Nanobody design against a Moraxellaceae protein-tyrosine-phosphatase

The target is a protein-tyrosine-phosphatase from Moraxellaceae. Its site combines surface loops with neighbouring helices, and the binder is a 118-residue nanobody. Structures and binding outcomes here are all computed, and none is measured.

Target sequence: MSEKISVLFVCLGNICRSPTAEGIFISMVEKAGWQDVFKIDSAGTAAHYVGEPPDRRAQKQAKARGYDLSRLRARFISPADFEKFDYVLVMDRRNMREMEKVRQYCRNPKAKLQLFLDYHPVHKGGEVPDPFGGEEKGFELVLDLVEATCENLLKTLLQEKGLTNCGC

Starting nanobody: QVKLEESGGGLVQAGGSLRLSCAASGSTSSIGAMGWFRQAPGKEREFVADINWLTDITYYADSVKGRFTIYRDNYKNTVYLQMNSLKPEDTAVYYCNARGAYSSNMYWGQGTQVTVSS

Structure prediction before any mutation:
Amino acid sequence: MSEKISVLFVCLGNICRSPTAEGIFISMVEKAGWQDVFKIDSAGTAAHYVGEPPDRRAQKQAKARGYDLSRLRARFISPADFEKFDYVLVMDRRNMREMEKVRQYCRNPKAKLQLFLDYHPVHKGGEVPDPFGGEEKGFELVLDLVEATCENLLKTLLQEKGLTNCGC
Amino acid sequence: QVKLEESGGGLVQAGGSLRLSCAASGSTSSIGAMGWFRQAPGKEREFVADINWLTDITYYADSVKGRFTIYRDNYKNTVYLQMNSLKPEDTAVYYCNARGAYSSNMYWGQGTQVTVSS
């Protein structure tokens, strides 16, 4: 039985950045025909938005680009996520520090804990800014960063697993 | 099931302090986070503060940062909200909330009134 490639996107609230990454990556994986190969989810480091849909502004800006986030709901990170996922991709360094603490409560962690933008073609080591308290431009910046990163992430993960189409 | 009981509300003058307490009972080993929300008359319930039950990481709404402190008692299933430098706009019913560590379960207390007079 083939193992799926499992990816978890993490931000603070799971209402702006990480559900955007989840929704866009799902869309890209589906369009490329690899939906049966991936398990994709998102979670928040804080619990206070659990059960809420993504921020209306995030949904509006994503929908304008053809991505529907409306069915996603915020969830709280669990230590068990480090056993369940191959990749835990965090939006910023605060998320990284928080996830390092959560990982300590996982008995047998398998997940690679990385910055999300390490997969961006030009902004490796960067952070996705939190748009929550800002203006519309912040949500557009998030979308630009997420699209470029998710595109390169998909290519990278398929290549690492030997699943690229080698056309002959 | 988790039961939450708040205490410590009351009437206080602006600039004063109060400490709220919330005791959890029942299936408390499943708790992942505990915290506080508040609701002023005619307004939506809003987040105030919470604490991750495993890591002790805390989060605060911007409106209370520097004035409110959330912490827990390591020997009890109790969370506290120390509220300093209270303002009339802090007047609300304060609700304790708990979230599951491994589930989407959510629990609310009955609320405790905080009234800040000028």

Numbering is sequential along each chain, with no antibody scheme applied. At the start, the binder's framework residues F37 and F47 rest against target H48, which also hydrogen-bonds to binder D50. In CDR1, A33 touches target F76. CDR2 reaches target helix residues including E98, K101 and Y105, while CDR3 meets target A47, V50, S78 and P79. All edits are on the binder, and the starting design is the first running best.

1. D50H/T55V/T58S seems to diminish affinity greatly in the model. No reliable pose emerges, so only the old contacts are known. In CDR2, D50 hydrogen-bonds to target H48, T55 lies against target K101 and V102, and T58 grazes target R94. Replacing the carboxylate that pairs with the histidine is a plausible cause, though the three edits cannot be separated.

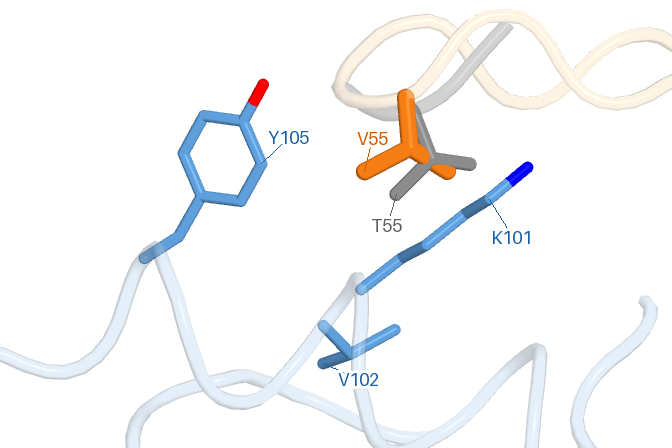
T55V laid onto the earlier pose near target K101, V102 and Y105, with the old side chain gray, the new one orange and target residues blue. These views use one predicted model apiece and draw its polar contacts as dashes; the discussion ignores those that don't recur across predictions.

2. Modeling suggests that, upon G32D/L54D/T55N, the binder loses much of its affinity. Its placement becomes uncertain. In the running best, G32 in CDR1 skims target F76, L54 rests on target P79 and Y105, and T55 meets target K101 and V102. Burying aspartate against proline and tyrosine rings is probably costly where leucine fits.

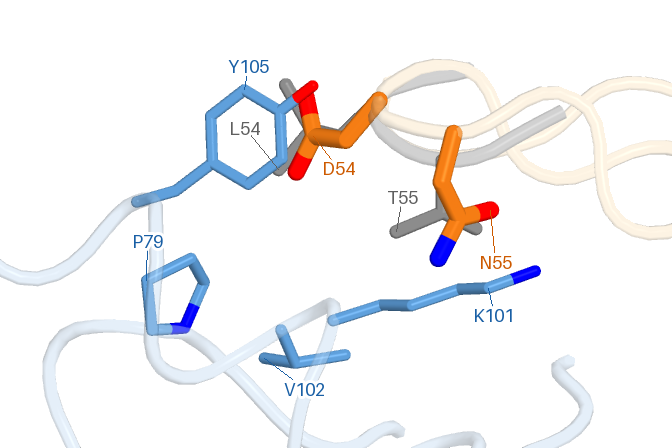
L54D and T55N laid onto the earlier pose near target P79, K101, V102 and Y105.

3. Per the model, S104Q/M106S probably enhances recognition of the target. Neither CDR3 position makes a steady contact beforehand, and S106 still makes none. Q104, however, packs against target F76 and hydrogen-bonds to its backbone. Glutamine's longer reach is the likely explanation, although it is not tested alone. This mutant becomes the running best.

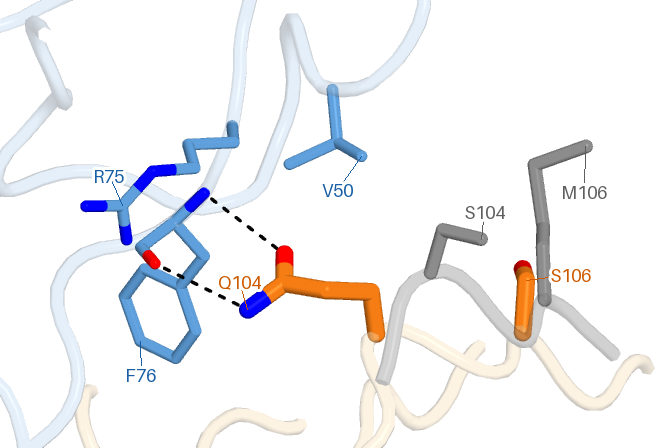
S104Q and M106S with target V50, R75 and F76.

4. Predicted affinity for G32V/Y59S shows a steep decline from the running best. The mutant has no dependable pose. Y59 in CDR2 normally covers target L12, A46 and H48 and hydrogen-bonds to target T45 and E98, a span serine cannot match. Valine may also crowd the spot where G32 brushes target F76.

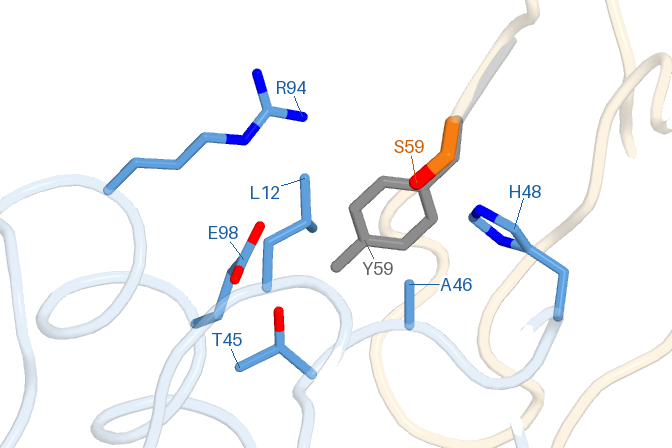
Y59S with target L12, T45, A46, H48, R94 and E98.

5. As the predictions read, N52D/L54S/A101L is a large loss for binding. The model cannot place it with confidence. Before the edits, N52 in CDR2 lightly touches target T45 and F76, and A101 in CDR3 sits close to the target stretch from F76 to P79. Leucine may be too large there, while serine gives up the nonpolar surface L54 offers to target P79 and Y105.

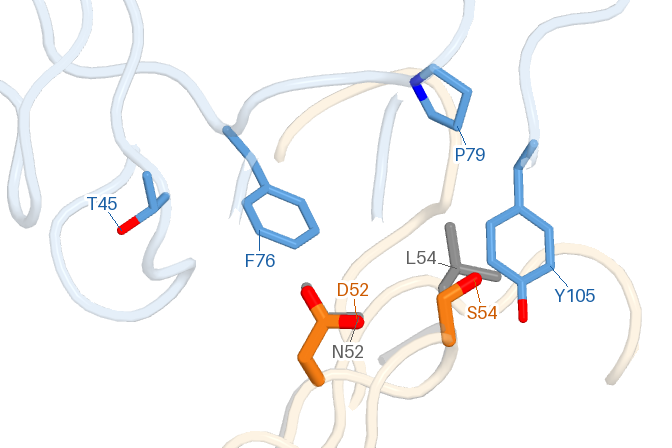
L54S and N52D laid onto the earlier pose near target T45, F76, P79 and Y105.

6. With R99E/Y102W on the binder, computed affinity rises sharply over the running best. Both edits lie in CDR3. E99 touches target A47 and V50 just as arginine does, while position 102 trades target P79 and A80 for P79 and Y105. The larger indole plausibly bridges those two rings, and glutamate may suit a site rich in basic residues. Binder Y59 loses its hydrogen bond to target T45 and Q104 its packing on target F76, yet the pair is carried forward as the running best.

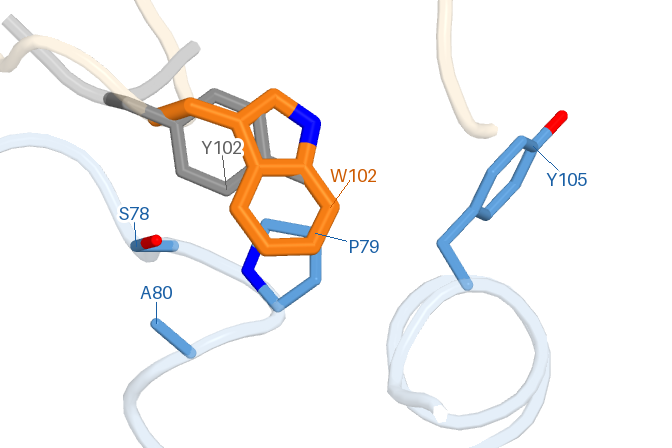
Y102W with target S78, P79, A80 and Y105.

7. A101G/S106F seems to diminish modelled affinity severely. A101 now has a backbone hydrogen bond to target S78, but glycine holds no steady contact, perhaps because the loop loosens. F106 packs on target H48 and V50, where serine only skims V50, and binder T55 gains helix contacts. Those additions apparently fail to compensate, as binder N52 also loses a backbone bond to target T45 and W102 leaves target Y105.

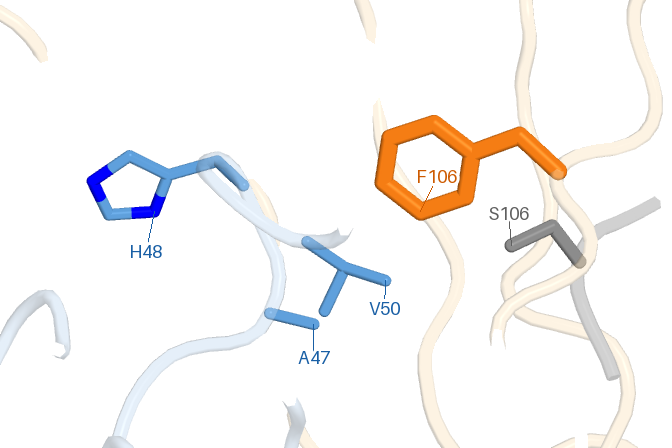
S106F with target A47, H48 and V50.

8. Modeling suggests that, upon D50L/N52R, the binder loses a great deal of affinity. No convincing pose remains. D50 hydrogen-bonds to target H48 and N52 to the backbone of target T45, so two short polar CDR2 anchors go together. Leucine cannot form such a side-chain bond, and arginine is probably too long for the space.

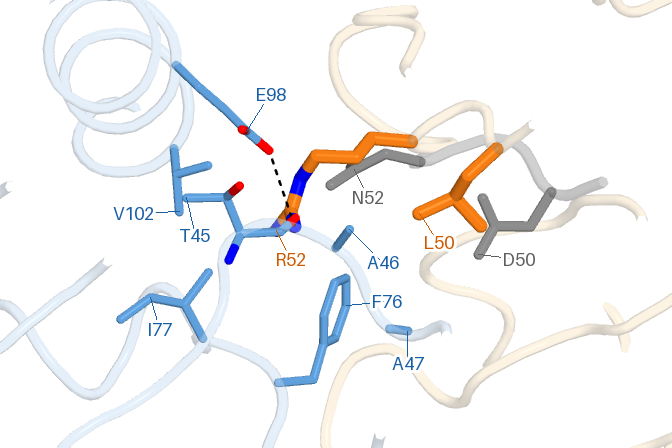
N52R and D50L with target T45, A46, A47, F76, I77, E98 and V102.

9. Per the model, N52A/A101N probably impairs recognition heavily. A52 gives up the bond to the target T45 backbone and only brushes target F76. N101 loses the backbone bond to target S78, and neighbouring W102 comes off target P79 and Y105, despite added helix contacts from binder T55 and I57. With glycine, leucine and asparagine all in weaker mutants, alanine may fit position 101 particularly well.

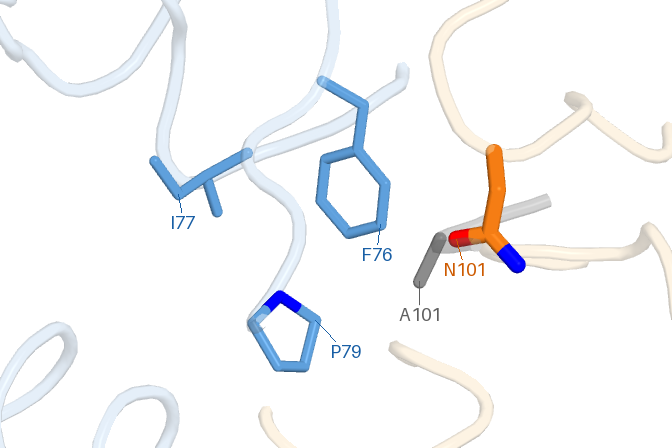
A101N with target F76, I77 and P79.

10. Predicted affinity for T55I/I57T/S103D shows an improvement over the running best. Where T55 packs on target K101, I55 packs on target T45 and E98 and forms a backbone bond to K101. T57 gives up isoleucine's contact with target E98 and just grazes target R94, while CDR3 position 103 stays unengaged. Binder N52 and L54 gain packing on target F76, and W53 gains a backbone bond to target Y105, although L54 leaves target V102 and Y59 loses its bond to target E98. The larger side chain at 55 may reseat CDR2, but no edit is isolated. All three enter the running best.

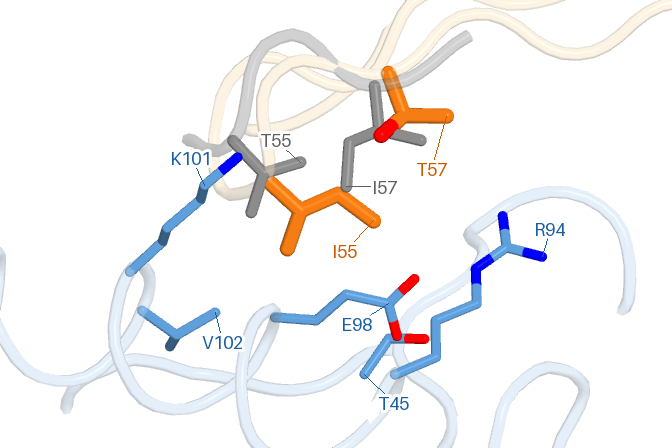
T55I and I57T with target T45, R94, E98, K101 and V102.

11. As the predictions read, G32L/L54F is a major loss for binding. F54 touches target F76, I77, V102 and Y105, compared with F76, P79 and Y105 for leucine, but binder W53 loses its backbone bond to Y105. L32 merely skims target Y105 instead of F76. Extra bulk at either position may displace CDR2, so broader contact need not mean a better fit.

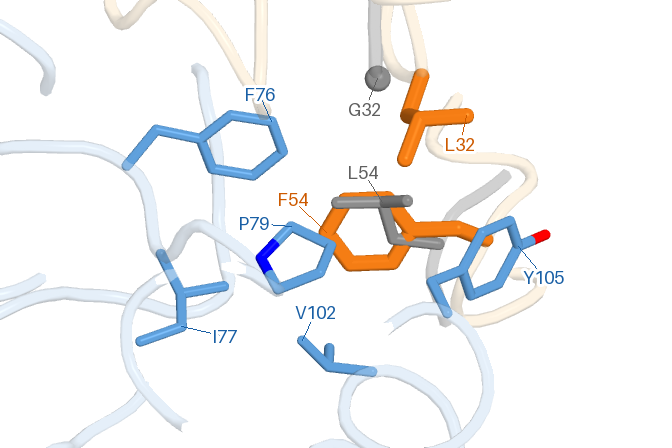
L54F and G32L with target F76, I77, P79, V102 and Y105.

12. With L54I/Y59F on the binder, computed affinity roughly matches the running best. I54 keeps target Y105 and exchanges F76 and P79 for V102. F59 retains target L12 and H48 but loses A46 and the hydrogen bond that Y59 now makes to target R94. An aliphatic chain at 54 and a ring at 59 appear sufficient, with the hydroxyl dispensable. The running best is unchanged.

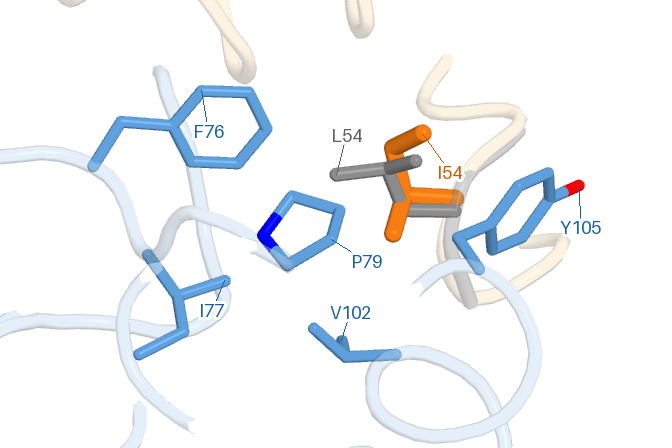
L54I with target F76, I77, P79, V102 and Y105.

13. G32K/A101L/S106R seems to diminish affinity drastically in the model. The pose is unresolved. All three positions hold small residues near the target: G32 by its F76, S106 by its V50, and A101 packed on F76 and backbone-bonded to S78. Crowding is a reasonable guess, and two new positive charges may be unwelcome near target R75.

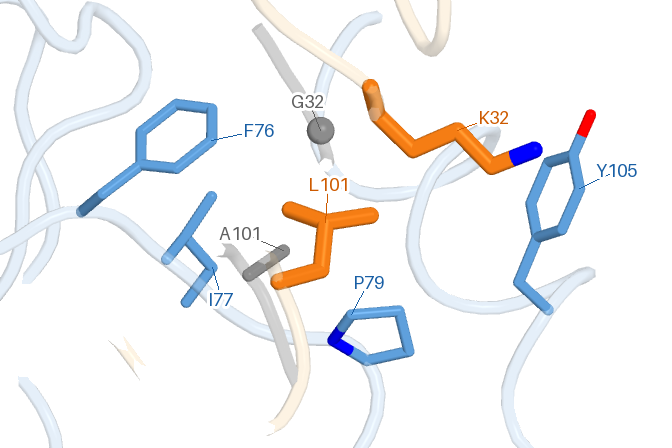
A101L and G32K with target F76, I77, P79 and Y105.

14. Modeling suggests that, upon D50V/N52V, the binder's affinity falls steeply. The valines preserve packing on target H48 and F76, respectively, but the hydrogen bonds to H48 and the target T45 backbone vanish. Binder W53 also loses its bond to target Y105, and Y59 switches from target R94 to E98. Because these replacements are similar in size to the originals, the result points to a need for polar groups at one or both positions.

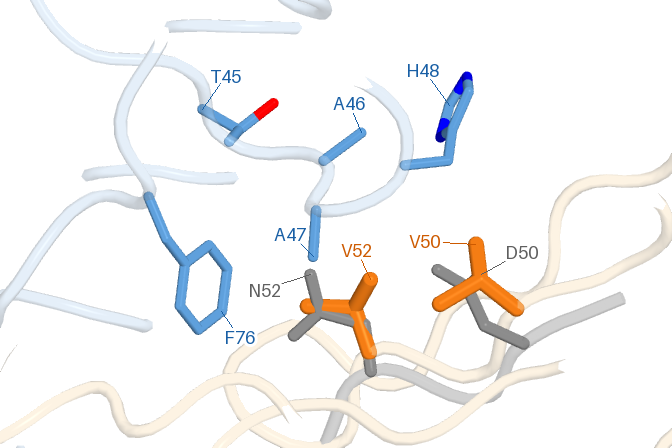
N52V and D50V with target T45, A46, A47, H48 and F76.

15. Per the model, E99R/W102Y probably impairs recognition by a wide margin. This reverses mutant 6 and supports that pair's value, without dividing the credit. R99 touches the same target A47, V50 and F76 as glutamate, so contacts do not explain any effect there. Y102 keeps target P79 but misses Y105. CDR2 contacts shift too, with W53 losing its bond to target Y105 and L54 moving from target F76 to V102.

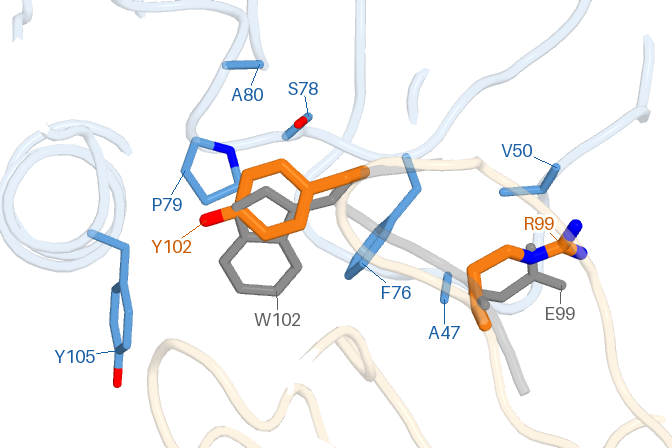
E99R and W102Y with target A47, V50, F76, S78, P79, A80 and Y105.

16. Predicted affinity for G32S/L54G/Y59R shows a large decline from the running best. No trustworthy pose is found. Glycine removes the side chain that rests on target F76, P79 and Y105, and arginine replaces the ring covering target L12, A46 and H48. Either could explain the drop, so the effect of serine at 32, beside target F76, remains unclear.

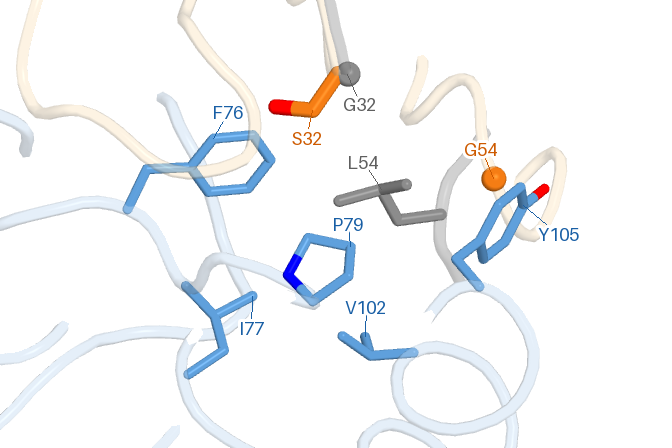
L54G and G32S laid onto the earlier pose near target F76, I77, P79, V102 and Y105.

The best design overall is mutant 10, which carries T55I/I57T/R99E/Y102W/S103D/S104Q/M106S. It is predicted to bind far better than the start, and its modelled interface is confident.

Final nanobody: QVKLEESGGGLVQAGGSLRLSCAASGSTSSIGAMGWFRQAPGKEREFVADINWLIDTTYYADSVKGRFTIYRDNYKNTVYLQMNSLKPEDTAVYYCNAEGAWDQNSYWGQGTQVTVSS

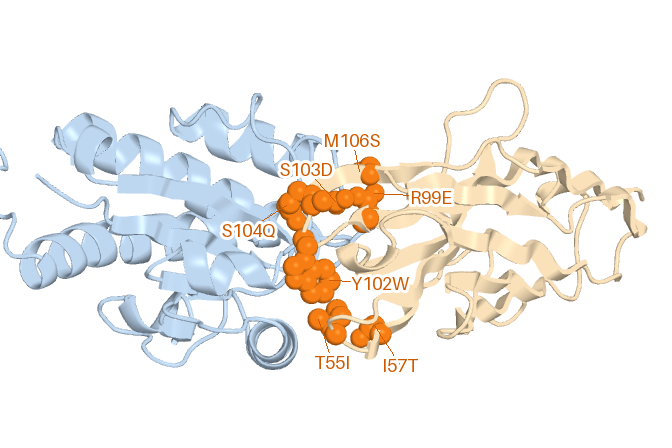
The final complex, with the target pale blue, the binder pale orange and side chains that differ from the start as orange spheres.

The predictions favor short polar anchors in CDR2: D50 for target H48, which binder F37 and F47 also flank, and N52 for the target T45 backbone. Binder position 59 suits an aromatic ring over target L12 and H48. Position 54 suits leucine or isoleucine against target Y105, and I55 fits between target T45 and E98, with the W53 backbone bonding to target Y105.

In CDR3, the predictions favor E99 together with W102, whose indole spans target P79 and Y105. They also favor a small A101 against target F76 and S78, and Q104, which in the final design hydrogen-bonds to target R75 and the F76 backbone.

On the binder, they argue against stripping the polar groups from 50 and 52, placing polar, tiny or aromatic residues at 54, removing the ring at 59, or enlarging 106. G32 and A101 are safest kept, since every mutant changing either has much lower predicted affinity. All these preferences are inferred from edits made in combination.